Mutations in a minibinder designed against thioredoxin

The target was thioredoxin, with the sequence: MSVQDVTSDTFRDTVVDASGPVLVDFWASWCGPCRKLAPVIDELAAEMGDRVTFAKVDVEEQQALAAMFQILSIPALLIFKDGKKVDEIIGARPKAEIRQRLEAHL

The starting design was an 87-residue minibinder: GKNREKKKLRFTKQKSGLMLQEPFENEEVFFEFIERYLKLREKGEIIPLKSEKDVEEAFKKAGYKVLSAKEKRVGDRLEVDYEVIDQ

Here is the predicted structure of the unmutated complex.
Amino acid sequence: MSVQDVTSDTFRDTVVDASGPVLVDFWASWCGPCRKLAPVIDELAAEMGDRVTFAKVDVEEQQALAAMFQILSIPALLIFKDGKKVDEIIGARPKAEIRQRLEAHL
Amino acid sequence: GKNREKKKLRFTKQKSGLMLQEPFENEEVFFEFIERYLKLREKGEIIPLKSEKDVEEAFKKAGYKVLSAKEKRVGDRLEVDYEVIDQ
């Protein structure tokens, strides 16, 4: 399973209508910590992609989505379940912490 | 006086507002500001970060004094570096 690029046009189908938890990585190319976090999220997607949908949103390309969810800072990982935000992880956190937060919503 | 540590936070200007960037170094100030800001929001005090004036108000409500705001162009984007001190 791979991390899906999400836009305003695909957000509903990928995140809102998903069966199971969705992790959404809000990032930008100019954000160094975001680039360091990306391979960690790729690893989690490979390991948990059968139970969790992994998505990413480029905040430069999708400023409306970033504003909608009041993204104040990047990196930011939002966890959705049943179309609702249930968790928020601010900053580049260790892989184990992100996994534990995802597992809490399975 | 001396002994209040100056803290630096960087925002990127977008059309929809200013976005705080996690730094490579001195990340403690980033998490400290975010924690204080989120507590204000939890209490119903919503400060949209749509302008530099909004960012300054957010700093003040979070207990910081803004010493300077310096805008810098980096490629096609504008960054604003704020220097603040904890009050």

All structures and outcomes below were predicted, and none rests on a binding measurement.

The first variant carried p.Arg77Val, in the binder's fourth strand, and its predicted binding was weaker than that of the starting design. Arg77 had rested against target Trp30. A short valine may have been unable to reach that ring, but the variant could not be placed reliably on the target, so its contacts were unknown.

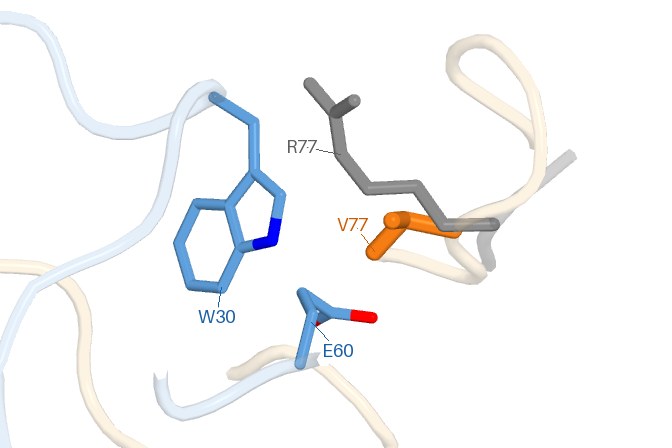
Mutation p.Arg77Val, overlaid on the earlier pose near target Trp30 and Glu60, with the old side chain gray, the new one orange and target residues blue. Throughout, dashed lines are the polar contacts of just the one model drawn; the text counts only contacts that most of the models share.

In the second strand, p.Leu18Ile underperformed the starting design in silico. Leu18 had only grazed target Leu72, and the isoleucine variant yielded no trustworthy binding geometry. So marginal a contact did not explain the loss, and leucine was retained.

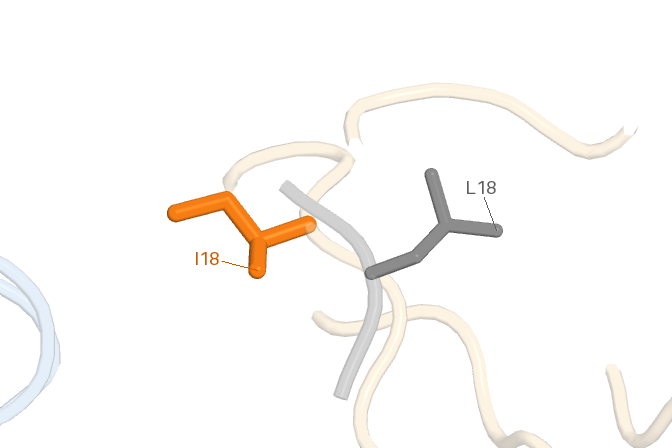
Mutation p.Leu18Ile, with no target residue close enough to be drawn.

Predicted affinity rose with p.Gln14Leu/p.Phe24Leu, which became the current lead. In the first strand, Gln14 had hydrogen-bonded to target Glu60 and the backbone of target Val59; leucine gave up these bonds but still lay against target Gln63. In the loop, Leu24 covered target Gly32, Pro33 and Lys36, as phenylalanine had. Elsewhere, binder Ser16 gained packing and a hydrogen bond with target Gln63, and binder Arg41 formed a salt bridge with target Glu88. Neither mutation was tested alone, so the gain belonged to the pair.

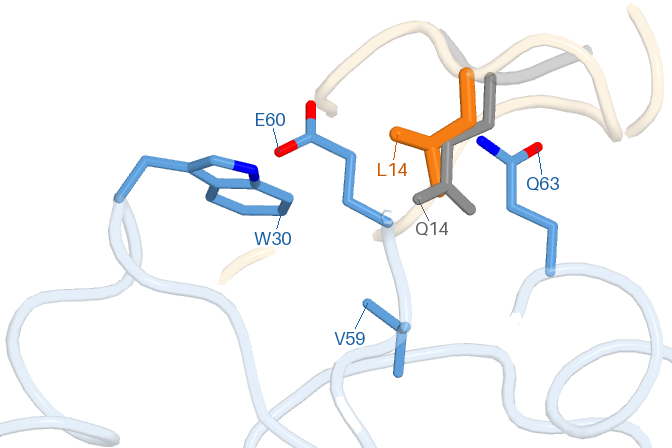
Mutation p.Gln14Leu beside target Trp30, Val59, Glu60 and Gln63.

Added to this lead, p.Met19Ile was predicted to be helpful and was carried forward. From the second strand, methionine had touched target Val59, Ile71, Leu72, Ser73 and Ile74, whereas isoleucine kept only Val59, Ser73 and Ile74. A branched, less flexible side chain may have steadied the strand while still suiting this largely hydrophobic patch.

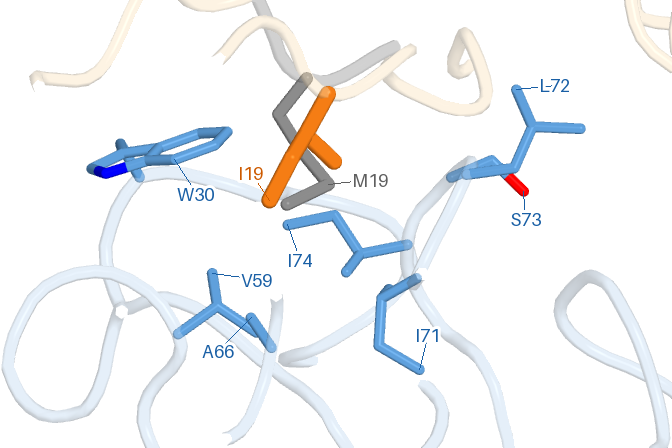
Mutation p.Met19Ile among target residues including Val59, Ile71, Ser73 and Ile74.

At the same position, p.Ile19Arg made predicted binding much weaker. Isoleucine had nestled against target Val59, Ser73 and Ile74, but with arginine the complex could not be modelled with confidence. The likely cause was the cost of bringing a long, charged side chain against nonpolar residues. Ile19 stayed.

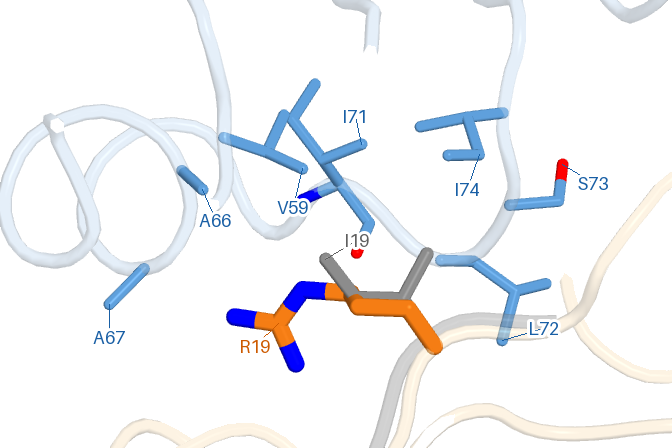
Mutation p.Ile19Arg near target Val59, Ala66, Ala67 and Ile71 through Ile74.

The pair p.Leu14Gly/p.Arg77Tyr was predicted to be highly damaging and was dropped. Gly14 lost the packing of leucine on target Gln63 and merely brushed target Glu60, while Tyr77 kept contact with target Trp30 and also reached Glu60. Binder Lys15 and Ser16 lost their hydrogen bonds to Gln63, bonding instead to target Glu60 and Val59, respectively. Glycine may have loosened the first strand and the adjoining loop, although its effect could not be separated from that of the tyrosine.

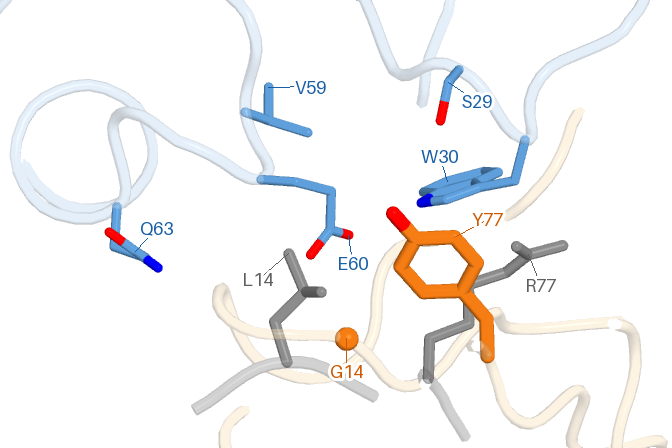
Mutations p.Leu14Gly/p.Arg77Tyr with target Ser29, Trp30, Val59, Glu60 and Gln63.

With p.Arg77Asp, predicted affinity fell below that of the current lead, which was kept. Aspartate replaced the packing of arginine on target Trp30 with a hydrogen bond, but it also placed a negative charge near target Glu60. Repulsion and lost packing plausibly outweighed the new bond.

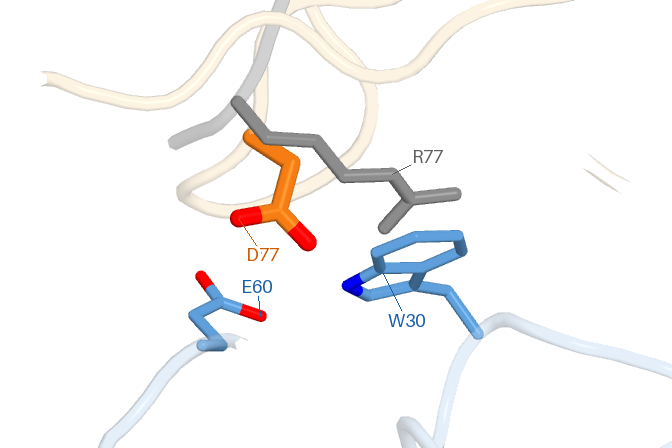
Mutation p.Arg77Asp next to target Trp30 and Glu60.

The variant p.Leu38Arg, in the first helix, outperformed the current lead in silico and replaced it. Leucine had scarcely reached target Glu88, whereas arginine lay against it and formed a salt bridge. Binder Ile19 also gained contact with target Trp30, and binder Arg41 a hydrogen bond to target Gln70. A polar side chain probably suited the surroundings of this glutamate better than a hydrophobic one.

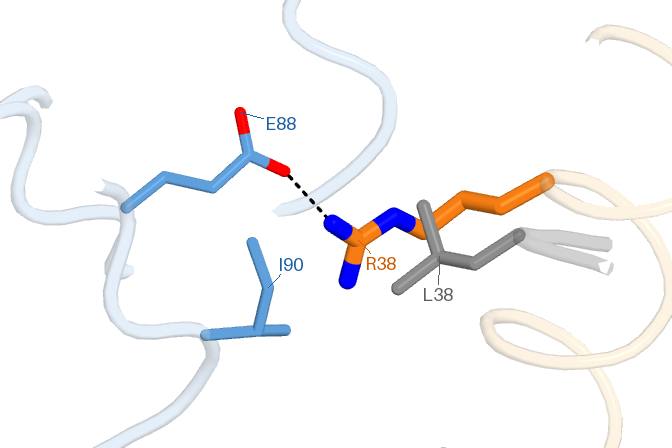
Mutation p.Leu38Arg beside target Glu88 and Ile90.

Predicted affinity fell sharply with p.Leu20Pro/p.Gln21Trp, and both second-strand mutations were discarded. Leu20 had formed backbone hydrogen bonds with target Leu72 and Ile74, and Gln21 had leaned on target Trp30; the variant had no reliable placement. Proline lacks the amide hydrogen needed for such backbone pairing, which offered one explanation, but the bulky tryptophan could also have contributed.

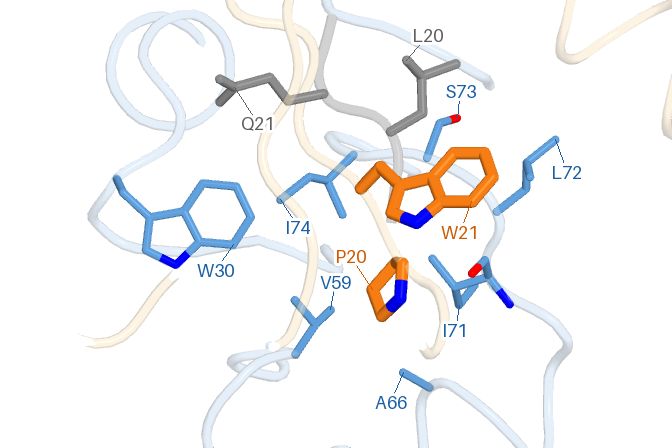
Mutations p.Leu20Pro/p.Gln21Trp, overlaid on the earlier pose near target Trp30, Val59 and Ile71 through Ile74.

The combination p.Leu20Ile/p.Glu22Ile underperformed the current lead in silico by a wide margin and was not kept. Ile20 touched target Val59, Ser73 and Ile74 but lacked the backbone bonds of leucine. In the following loop, Glu22 had hydrogen-bonded to the backbones of target Ile74 and Ala92, whereas Ile22 only made packing contacts, with target Trp30, Cys31, Pro33 and Ile74. The segment appeared to have slipped along the target, with the new nonpolar contacts failing to make up for the lost pairing.

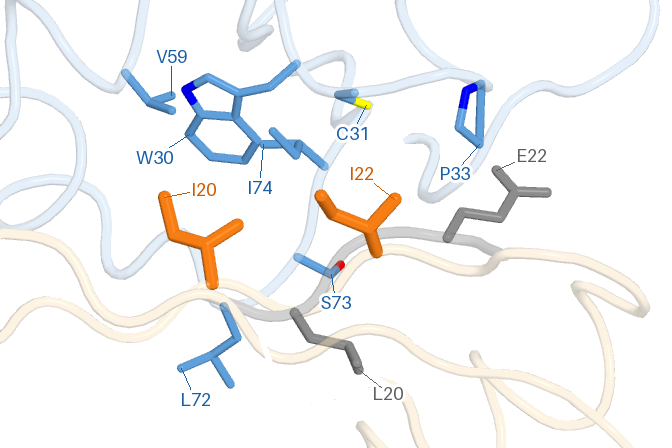
Mutations p.Leu20Ile/p.Glu22Ile among target residues including Trp30, Pro33, Val59 and Ile74.

The single mutation p.Glu22Gly was predicted to be very harmful, so glutamate remained. Glycine preserved the backbone pairing with target Ile74 but lost the packing on target Pro33 and Gly91 and the hydrogen bond to target Ala92. Binder Leu24 also came away from target Gly32 and Lys36, and binder Phe31 from Gly91. This suggested that the glutamate both gripped the target and helped position nearby binder residues.

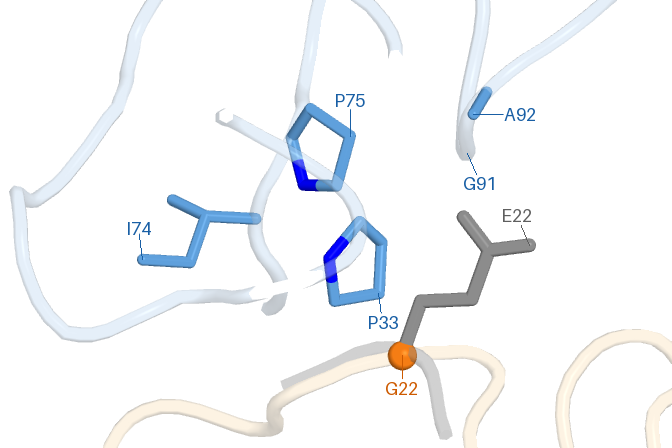
Mutation p.Glu22Gly with target Pro33, Ile74, Pro75, Gly91 and Ala92.

In the first helix, p.Phe31Glu gave weaker predicted binding and was set aside. The phenylalanine ring had covered target Ile90 and Gly91, whereas glutamate made no persistent contact with the target. Binder Ile19 also lost touch with target Trp30. A carboxylate was presumably a poor substitute for a broad nonpolar face at this site.

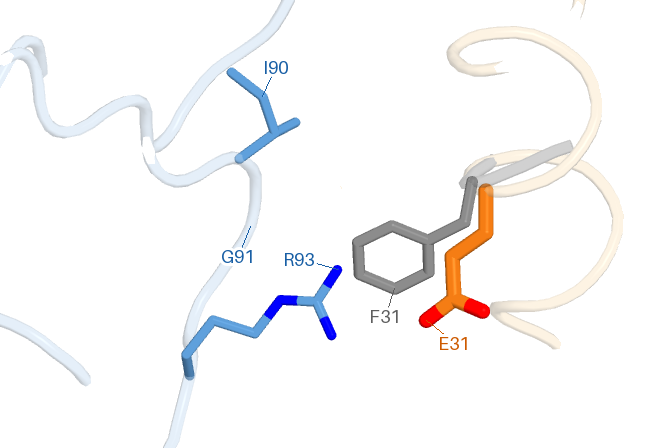
Mutation p.Phe31Glu near target Ile90, Gly91 and Arg93.

On its own, p.Leu20Ile caused a large fall in predicted affinity and was rejected. Isoleucine contacted target Ile71, Ser73 and Ile74, but the backbone hydrogen bonds to target Leu72 and Ile74 disappeared. Branching close to the main chain may have obstructed the pairing. This mutation was therefore sufficient for a severe loss even with binder Glu22 intact.

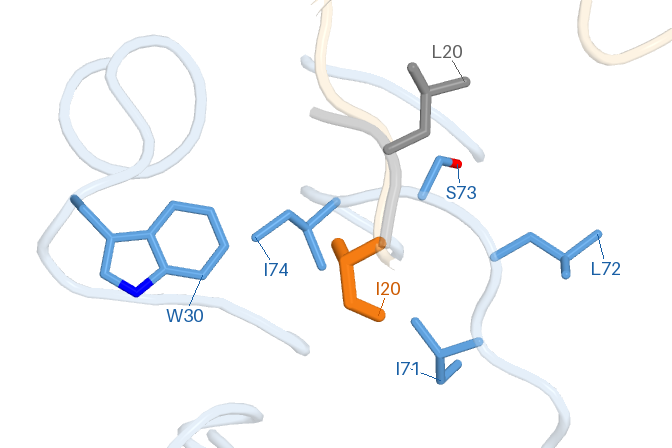
Mutation p.Leu20Ile beside target Trp30 and Ile71 through Ile74.

The mutation p.Arg38Gln was predicted to be tolerated, leaving binding about level with the current lead, which kept its arginine. Glutamine lost the salt bridge to target Glu88 and made only glancing contact there, and binder Arg41 lost its hydrogen bond to target Gln70. The salt bridge thus seemed dispensable, and the earlier gain at position 38 may have come mainly from replacing leucine with a polar residue.

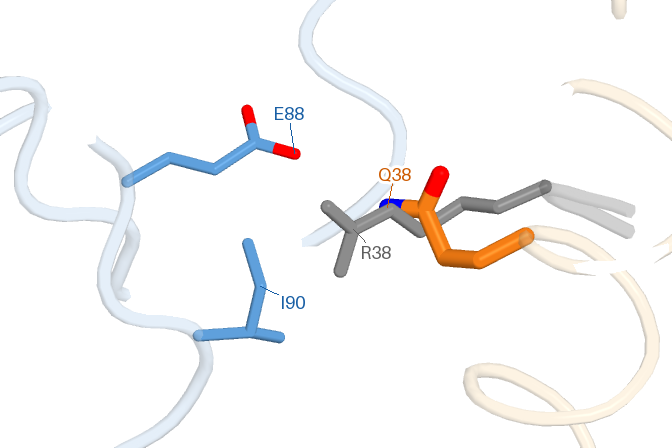
Mutation p.Arg38Gln next to target Glu88 and Ile90.

Predicted binding was far weaker with p.Leu20Phe, and the current lead was unchanged. Phenylalanine maintained the backbone bonds to target Leu72 and Ile74 and the contact with target Ser73, and it added packing against Leu72. These contacts did not account for the loss, though the larger ring may have fitted poorly.

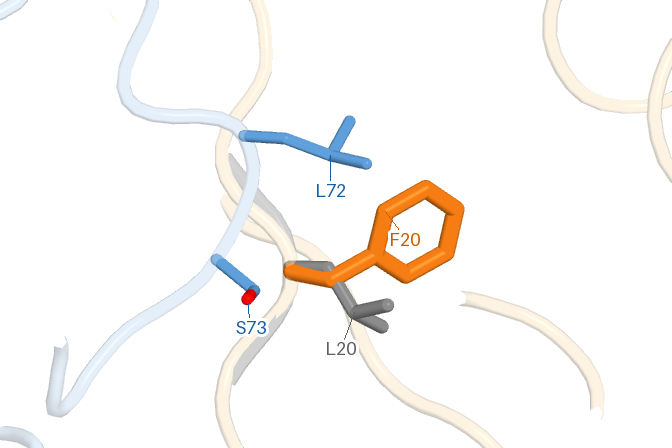
Mutation p.Leu20Phe with target Leu72 and Ser73.

In the second helix, p.Ala58Leu was predicted to be advantageous and joined the current lead. Alanine had made no lasting contact with the target, and leucine only just reached target Leu72. Among the accompanying shifts, binder Ile19 exchanged contact with target Trp30 for target Ile71, binder Phe31 reached target Arg93, and binder Ile34 left Leu72. The larger side chain may have acted indirectly through the binder's own packing, since its direct contact explained little.

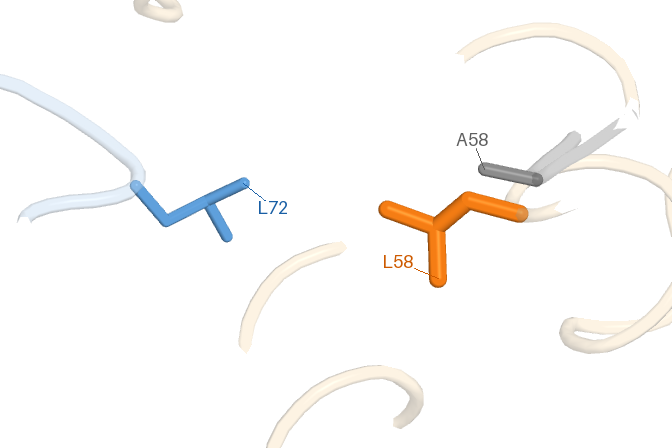
Mutation p.Ala58Leu near target Leu72.

The second-strand variant p.Gln21Ile greatly underperformed the new lead in silico and was not adopted. Glutamine had rested on target Trp30, but Ile21 lay against target Leu72 and Ser73 and made the backbone bonds to target Leu72 and Ile74 that binder Leu20 made in the lead. Leu20 in turn replaced binder Ile19 against target Val59 and Ile71, and binder Glu22 met Trp30. The strand had apparently slid by one residue, giving its side chains less suitable partners.

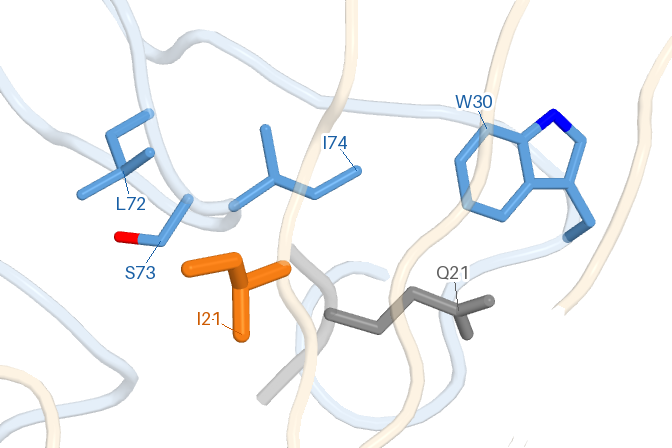
Mutation p.Gln21Ile beside target Trp30, Leu72, Ser73 and Ile74.

When p.Leu20Phe was repeated in the lead containing Leu58, it was predicted to be strongly damaging and was again discarded. As before, the backbone bonds to target Leu72 and Ile74 survived and the residue lay against target Leu72 and Ser73. The penalty thus held in both backgrounds, with no evident cause in the contacts.

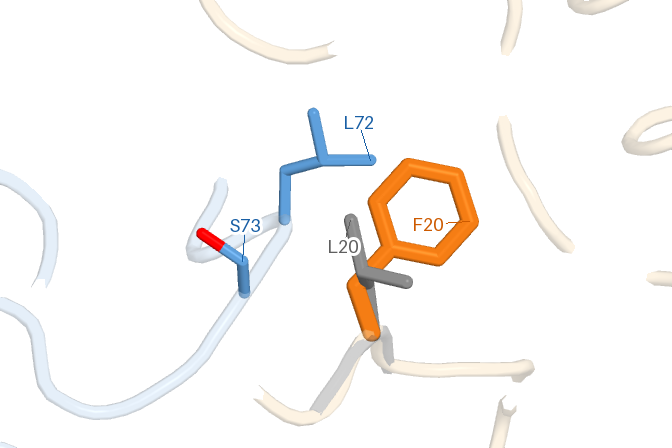
Mutation p.Leu20Phe alongside target Leu72 and Ser73.

The best design overall carried p.Gln14Leu/p.Met19Ile/p.Phe24Leu/p.Leu38Arg/p.Ala58Leu. Its predicted binding was much stronger than that of the starting design, and its interface was modelled with confidence.

Its sequence was: GKNREKKKLRFTKLKSGLILQEPLENEEVFFEFIERYRKLREKGEIIPLKSEKDVEELFKKAGYKVLSAKEKRVGDRLEVDYEVIDQ

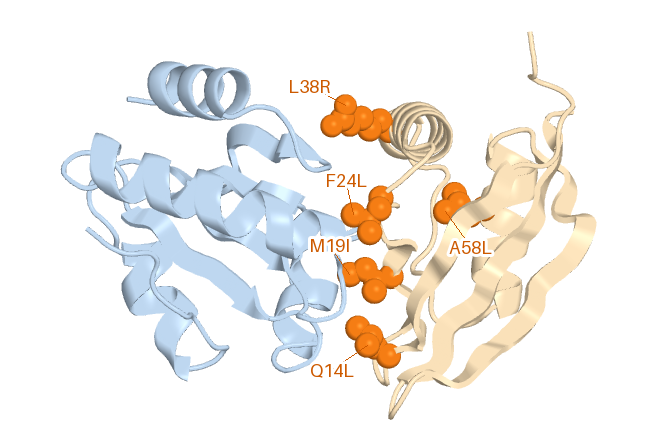
The final complex, with thioredoxin pale blue, the binder pale orange and the side chains that differ from the start as orange spheres.

Taken together, the predictions favored a binder whose second strand and following loop paired, backbone to backbone and in a fixed register, with target Leu72 and Ile74. On the binder, this segment did best with a compact hydrophobic isoleucine at position 19, facing target Val59 and Ile74, and with leucine at 20. Glutamine was preferred at 21, against target Trp30, and glutamate at 22, reaching the backbone of target Ala92.

Around that segment, the predictions favored an aromatic ring at binder position 31 over target Gly91, arginine at 77 against target Trp30, and a polar residue at 38 near target Glu88, although Arg38 was not among the main contacts of the final model. Leucines at binder positions 14 and 24 were favored as a pair, as was leucine at 58. The changes to avoid were arginine at 19, acidic residues at 31 or 77, valine at 77, glycine at 22, and isoleucine or phenylalanine at 20. Isoleucine was also disfavored at 18 and 21, so its predicted benefit at 19 did not extend along the strand. Glycine at 14 and proline at 20 remained suspect, having been tested only alongside other mutations.